The target is 1-acyl-sn-glycerol-3-phosphate acyltransferase from Actinomycetota.

Target sequence: MSTSIADESVSPEEWTEAVSERRGWKLYQTVRLILRPLRWWARVQSKGLEYLPATGPALIVSNHDSWLDPLAMIEVMMWKKRQLRFLAKHTLWKFRPLAWIMDQAAQIPIRRGEGDTGALDAAAEAAGRGEMIGIFPEGTLSRGTVLRARKGVSRLARACPGVPVVLVAVTGSSDLKRFPKRPQVTVEFFEPAGGQMGTDEDPQEFSQRLLDEIRTKAPRTR

Starting minibinder sequence: EYRLLLKAGDSKVFVSPENETIMLKRNGKVYFMLLEEFKEIRRKYSKEEAVEIVVRRALEARRR

In silico complex, binder last:
């Protein structure tokens, strides 16, 4: 008898509910309207959208040169009808209009003092809902989080083995200081040339090789 | 893409053949493991025992 690891049939509804990306925007049109001035003024373009999984979770690793980088990434993700959620410091929710926007965009607040396992648990739970999780290897998600930019990427990948890591290079976002000149923002997706995290790969080396690849496509200005 | 593979008590195990990984959901918690490792465990243990091993190893991986 052939050994099978599957021992139950599954209804289509149960399967879809369990792994489908949860629709976290009651006001999807509102988020699109909020981003409309950005789309009008900043010329947002993308490359490599084929590297985004059509469904299922992914870890999106990007450079962070401007506070508008996550907004440009969210804009491009909306073209594919995928939600991108960043782990953001909960203090951003103290400013009411920002808190409302963050809630409508279904961003994930992280409280100071939750510890390493708390942040990794939250990320795994989001991935379990089929969500795409954004992380910046160069910066911290908040002051006082246990996830560090360099080690946080590899710890997240280790906590979610098999969830694909997709790299993003965002360029042109720093040009917002050149108002009224319109910035040209490019969001480029690509696969890690060295592949996903290896079983015995050093976490720091993994994080650094990803950052090096990103910075090849998105050199620091100056 | 994930599809349900098995249930054990309050735990559900999902598999993604494309990513070669499994996802275990229990009480709102989520644990991932490579499919090859899960198959090895399942050759030696019942589904109930395998689920507990998955949770234990995933938690150990997070502590590193």

Every structure and binding effect described here is computed rather than measured.

## Valine 30 to methionine

Is swapping the binder's valine 30 to methionine expected to keep, gain or lose binding? It is predicted to lose a great deal, so the starting sequence remains the working design.

Val30, on the fourth strand, nestles against the target's Ala124, Glu125 and Gly128. With methionine, the binder cannot be placed reliably. Alanine and glycine let a partner come very close to a helix, probably leaving too little room for a longer side chain.

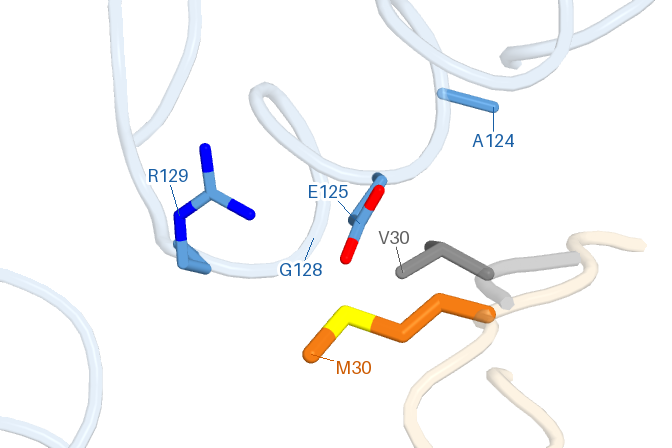
Valine 30 to methionine, with the old side chain in gray, the new in orange, and target residues Ala124, Glu125, Gly128 and Arg129 in blue. Throughout, dashed lines are the polar contacts of just the one model drawn; only those that persist from model to model count as bonds in the text.

## Arginine 3 to methionine

Is arginine 3 to methionine an upgrade? No, it is a predicted downgrade, and arginine stays.

On the binder's first strand, Arg3 has no lasting contact with the target, whereas Met3 rests against the target's Trp15. Methionine often suits an aromatic neighbor, so the contacts do not explain the loss.

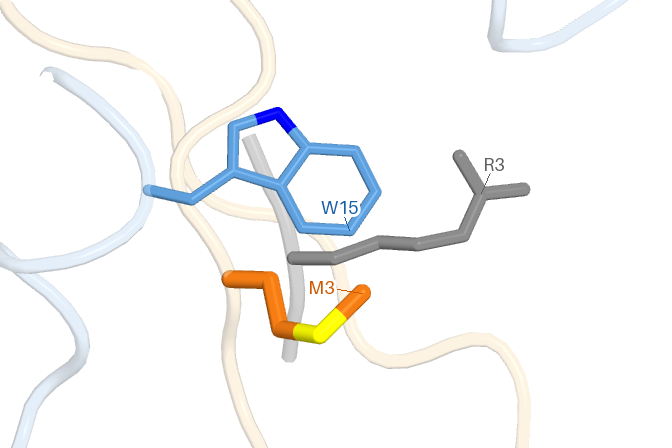
Arginine 3 to methionine, with the target's Trp15.

## Glutamate 1 to glutamine

If we change glutamate 1 to glutamine, do we lose predicted affinity? No, the model has us gaining it, and this variant becomes the working design.

The binder's first residue only grazes the target's Thr55, before and after. Elsewhere, binder Arg62 picks up a contact with target Ala159. Removing a negative charge may help near an acidic target surface, though the local contacts offer no clear reason.

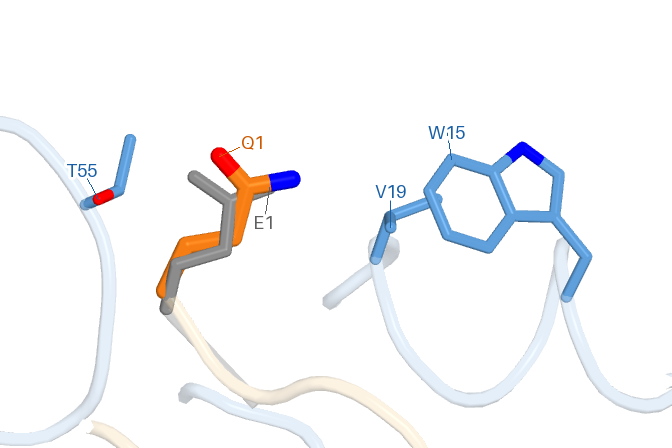
Glutamate 1 to glutamine, with the target's Trp15, Val19 and Thr55.

## Glutamine 1 to asparagine, lysine 7 to isoleucine

What should we expect for binding when glutamine 1 to asparagine is paired with lysine 7 to isoleucine? A loss is predicted, and neither swap is kept.

Asn1 brushes the target's Thr55 just as Gln1 does. On the first strand, however, Lys7's salt bridge with target Glu14 gives way to a faint touch between Ile7 and target Val10. Losing that charge pair may be the cost, despite a new one between binder Lys29 and target Glu125, but the two swaps cannot be judged separately.

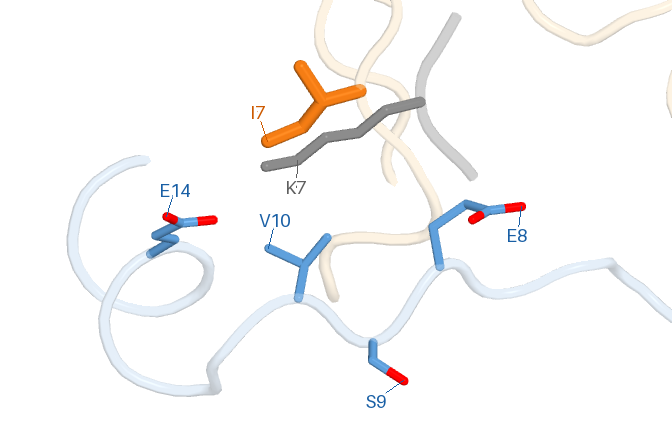
Lysine 7 to isoleucine, with the target's Glu8, Ser9, Val10 and Glu14.

## Valine 30 to histidine

Would valine 30 to histidine be an upgrade? No, it is a steep downgrade in the prediction, and the working design keeps valine.

Valine's fit against the target's Ala124, Glu125 and Gly128 is replaced by no dependable binding arrangement. Histidine differs chemically from methionine, but both are larger than valine, which suggests crowding.

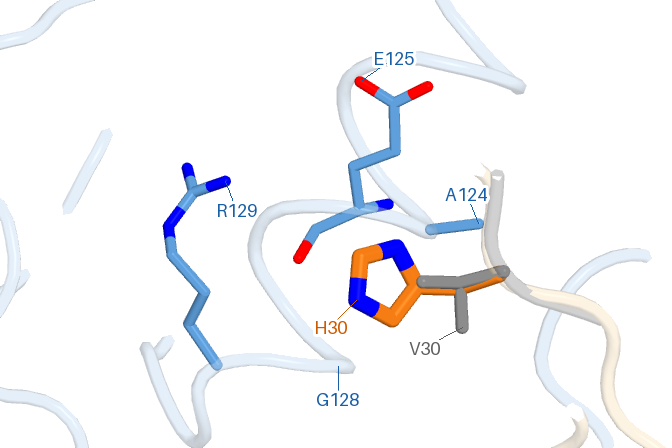
Valine 30 to histidine, overlaid on the earlier design's pose, with the target's Ala124, Glu125, Gly128 and Arg129.

## Leucine 5 to tyrosine, arginine 64 to glutamine

If we swap leucine 5 to tyrosine and arginine 64 to glutamine, does modelled affinity fall? No, it is predicted to rise, and both swaps enter the working design.

On the first strand, Leu5 only skims the target's Ile5 and Ala6. Tyr5 lies against target Met1 and Ala6, hydrogen-bonds to the backbone of Ser2, and pairs backbone to backbone with Asp7. Binder Lys7 also gains packing and a backbone hydrogen bond with target Ser9, and binder Phe14 settles against target Val19.

At the binder's tail, Arg64 presses against the target's like-charged Arg158, while neutral Gln64 lightly touches it and Arg155. Better packing and less repulsion could both contribute, and neither swap can claim the credit alone.

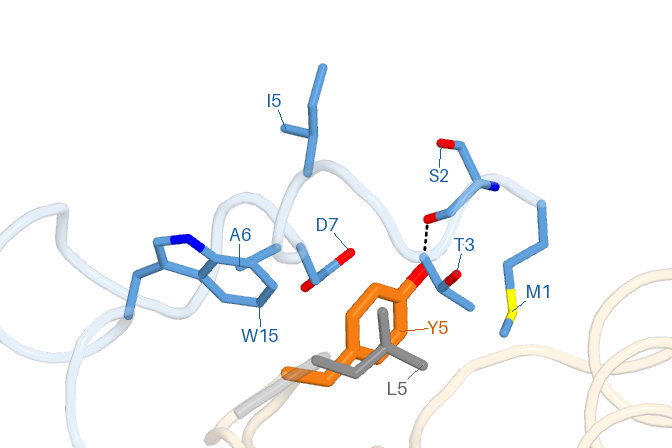
Leucine 5 to tyrosine, with target residues including Met1, Ser2, Ile5, Ala6 and Asp7.

## Methionine 23 to isoleucine

Is the methionine 23 to isoleucine variant expected to keep, gain or lose binding? It is expected to keep about the same binding, and the working design is unchanged.

Met23, on the third strand, meets the target's Val19 and Gly128, while the shorter, branched Ile23 meets Glu125 and the binder shifts. Binder Tyr2 trades target Val19 and Pro57 for Arg129, binder Tyr5 trades target Met1 for Glu8, and binder Asn19 gains a hydrogen bond to the backbone of target Gly56. These changes seem to cancel out.

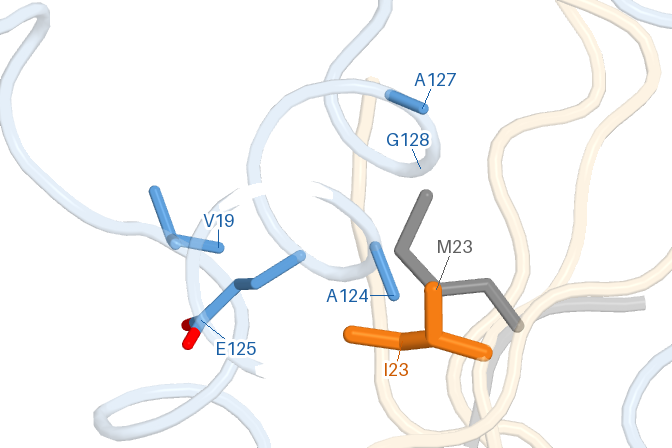
Methionine 23 to isoleucine, with target residues including Val19, Glu125 and Gly128.

## Threonine 21 to asparagine

Is threonine 21 to asparagine an upgrade? Yes, it is a predicted upgrade, and it is carried forward.

At this third-strand position, both residues hydrogen-bond to the backbone of the target's Pro161 and sit against Gly162. Asparagine's amide may suit that loop's backbone better. Yet binder Tyr5 and Lys7 lose their hydrogen bonds to target Ser2, Asp7 and Ser9, so the contacts alone do not account for the gain.

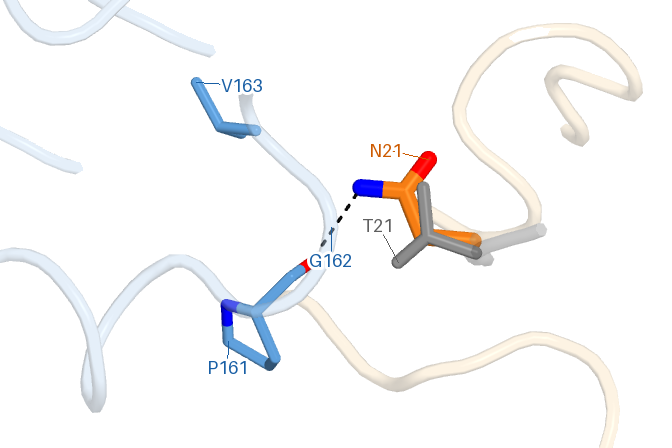
Threonine 21 to asparagine, with the target's Pro161, Gly162 and Val163.

## Valine 30 to lysine

If we change valine 30 to lysine, do we lose predicted affinity? Yes, computed affinity falls sharply, and the swap is dropped.

Lysine might in principle pair with the target's Glu125, which Val30 contacts along with Ala124 and Gly128. Instead, the binder's placement becomes uncertain. As with methionine and histidine, the likely trouble is replacing a compact, strand-favoring residue with a larger one in a tight space.

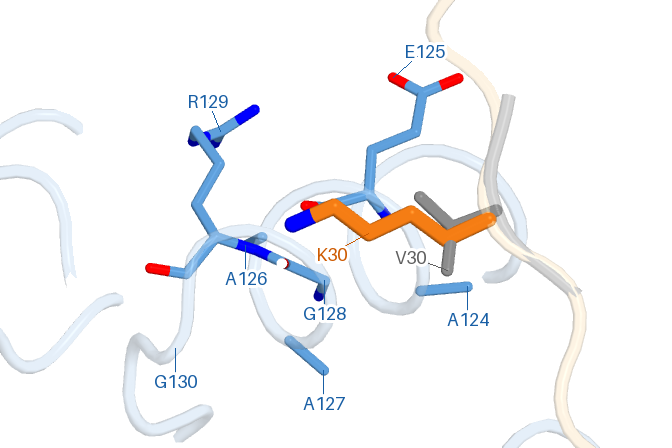
Valine 30 to lysine, overlaid on the earlier design's pose, with target residues Ala124 through Gly130.

## Leucine 6 to phenylalanine, phenylalanine 14 to methionine

Should we expect leucine 6 to phenylalanine, together with phenylalanine 14 to methionine, to keep, gain or lose binding? Predicted binding holds roughly level, and neither swap is adopted.

Leu6, on the first strand, grazes the target's Val10, and Phe14, on the second, leans on the target's Val19. Neither replacement holds a steady contact, which suggests that these hydrophobic touches contribute little.

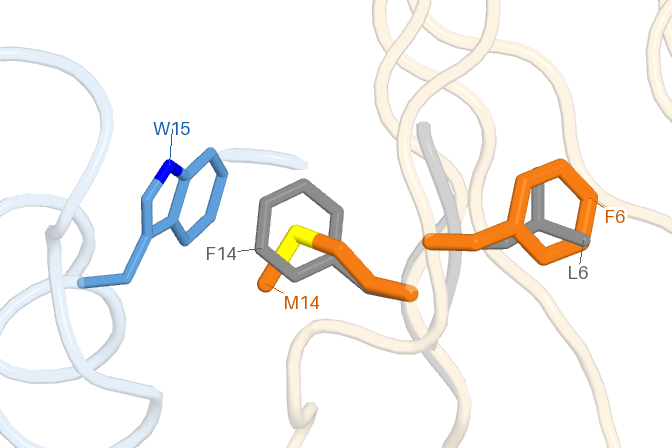
Leucine 6 to phenylalanine and phenylalanine 14 to methionine, with the old binder overlaid on the new pose and the target's Trp15 drawn.

## Leucine 4 to phenylalanine

Does leucine 4 to phenylalanine count as an upgrade? No, it is modelled as more of a sidegrade, so leucine stays.

From the first strand, Leu4 lightly brushes the target's Val10, Glu14, Trp15 and Glu17. Phe4 sits more firmly against Val10 alone, perhaps an even exchange for those looser contacts.

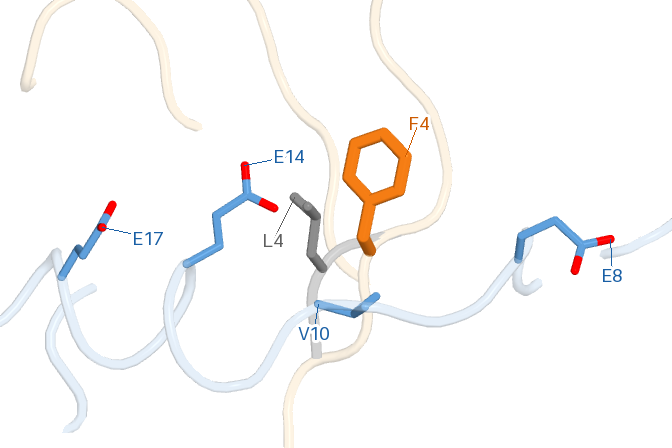
Leucine 4 to phenylalanine, with the target's Glu8, Val10, Glu14 and Glu17.

## Tyrosine 2 to leucine

If we swap tyrosine 2 to leucine, is affinity expected to drop? Yes, predicted affinity falls, and tyrosine is retained.

In the binder's opening loop, Tyr2 lies against the target's Val19 and Pro57. Leu2 manages only a glancing contact with target Trp15, and the binder shifts. A broad ring probably covers this nonpolar patch in a way that leucine cannot.

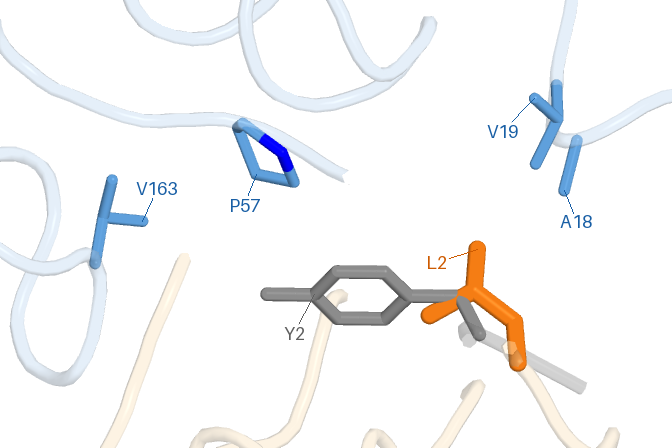
Tyrosine 2 to leucine, with the target's Ala18, Val19, Pro57 and Val163.

## Arginine 3 to lysine

How is binding expected to respond to arginine 3 to lysine? It is predicted to stay much the same, and the working design keeps arginine.

Binder Arg3 now just reaches the target's Trp15, while Lys3 has no stable partner. Since lysine is tolerated and methionine fares worse, positive charge may matter more here than direct contact.

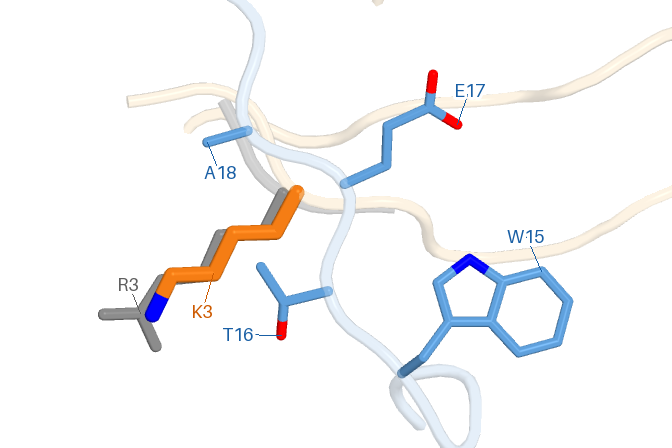
Arginine 3 to lysine, with target residues Trp15 through Ala18.

## Arginine 63 to tyrosine

Is arginine 63 to tyrosine an upgrade? No, the prediction is closer to a sidegrade, and the swap is left out.

At the end of the binder's second helix, Arg63 skims the target's Thr117. Tyr63 rests against that threonine and hydrogen-bonds to target Asp121. The added contacts bring no clear benefit, possibly because a hydrogen bond at the interface's edge competes with water.

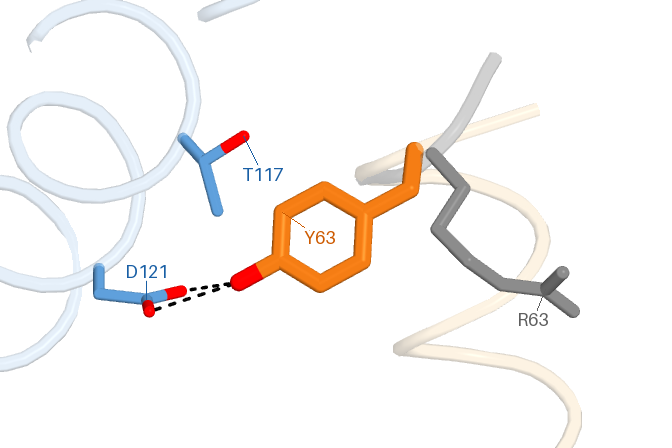
Arginine 63 to tyrosine, with the target's Thr117 and Asp121.

## Phenylalanine 14 to serine

If we change phenylalanine 14 to serine, do we lose modelled affinity? No, it is predicted to be roughly kept, though the working design stays as it is.

Binder Phe14 gives up its contact with the target's Val19, and the small, polar Ser14 only brushes target Ala18. This agrees with the earlier variant carrying methionine here: the ring appears dispensable.

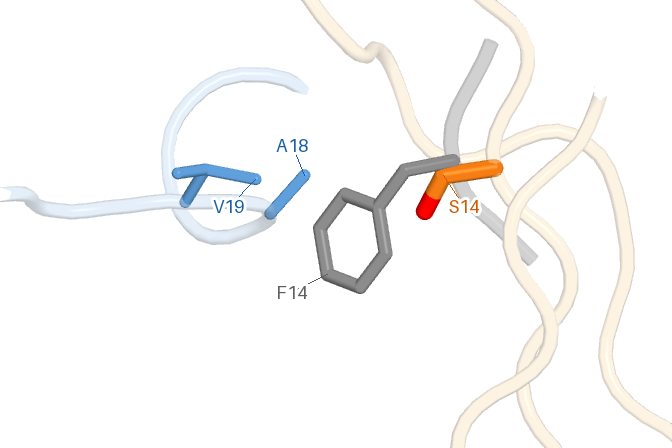
Phenylalanine 14 to serine, with the target's Ala18 and Val19.

## Glutamine 64 to glutamate

Is the glutamine 64 to glutamate variant expected to keep, gain or lose binding? It is expected to keep it at about the same level, so glutamine remains.

A negative charge at the binder's tail could attract the target's Arg155 and Arg158, but glutamate, like glutamine, hardly reaches them. The chain end may be too mobile to hold a salt bridge.

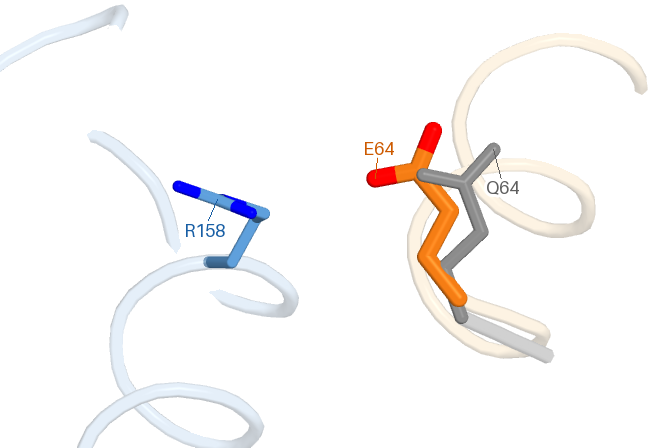
Glutamine 64 to glutamate, with the target's Arg158.

## Arginine 3 to tryptophan, phenylalanine 32 to leucine

Is arginine 3 to tryptophan, combined with phenylalanine 32 to leucine, an upgrade? No, it is a large predicted downgrade, and both swaps are discarded.

Binder Trp3 sits against the target's Trp15, which Arg3 only grazes. On the fourth strand, Phe32 spans the target's Ala124, Ala127, Cys160, Pro161 and Val163, whereas Leu32 keeps just Cys160 and Pro161. The binder shifts: its Tyr2 leaves target Pro57, and its Lys25 loses both packing and a hydrogen bond with target Gly128, although its Phe14 gains target Ala18. An underfilled hydrophobic pocket is a plausible cause, but position 3 also loses its charge and may share the blame.

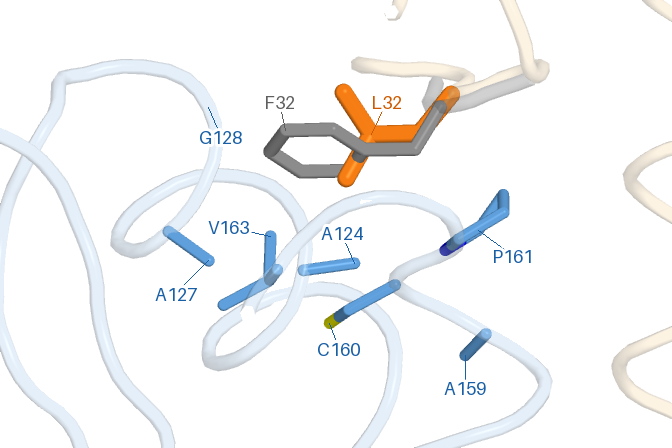
Phenylalanine 32 to leucine, with target residues including Ala124, Ala127, Cys160, Pro161 and Val163.

## What the predictions favor

The best design carries glutamate 1 to glutamine, leucine 5 to tyrosine, threonine 21 to asparagine and arginine 64 to glutamine. It ranks far above the start, and its interface is modelled with confidence.

Final sequence: QYRLYLKAGDSKVFVSPENENIMLKRNGKVYFMLLEEFKEIRRKYSKEEAVEIVVRRALEARRQ

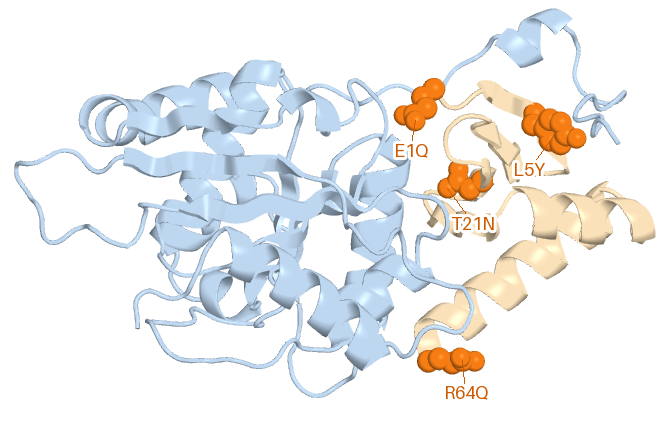
The whole final complex, with the target in pale blue, the binder in pale orange and side chains that differ from the start as orange spheres.

The predictions favor a closely fitted hydrophobic center on the binder's fourth strand: a compact valine at 30 against the target helix, a phenylalanine at 32 between that helix and the target's Pro161 loop, and Leu34 against the proline. Beside them, binder Asn21 and Lys25 hydrogen-bond to the target backbone at Pro161 and Gly128, with asparagine preferred to threonine at 21. Binder Lys29 and Arg62 supply positive partners for target Glu125 and Asp121.

Near the binder's beginning, the predictions favor glutamine over glutamate at 1, an aromatic ring at 2 for target Val19 and Pro57, and a positive residue at 3. Binder Tyr5 and Gln64 are supported as a pair, while positions 4, 6, 14, 23 and 63 tolerate the swaps tried.

The changes to avoid are trading the ring at 2 for leucine, removing the charge at 3, probably shrinking Phe32 and, most consistently, putting a larger side chain in place of Val30.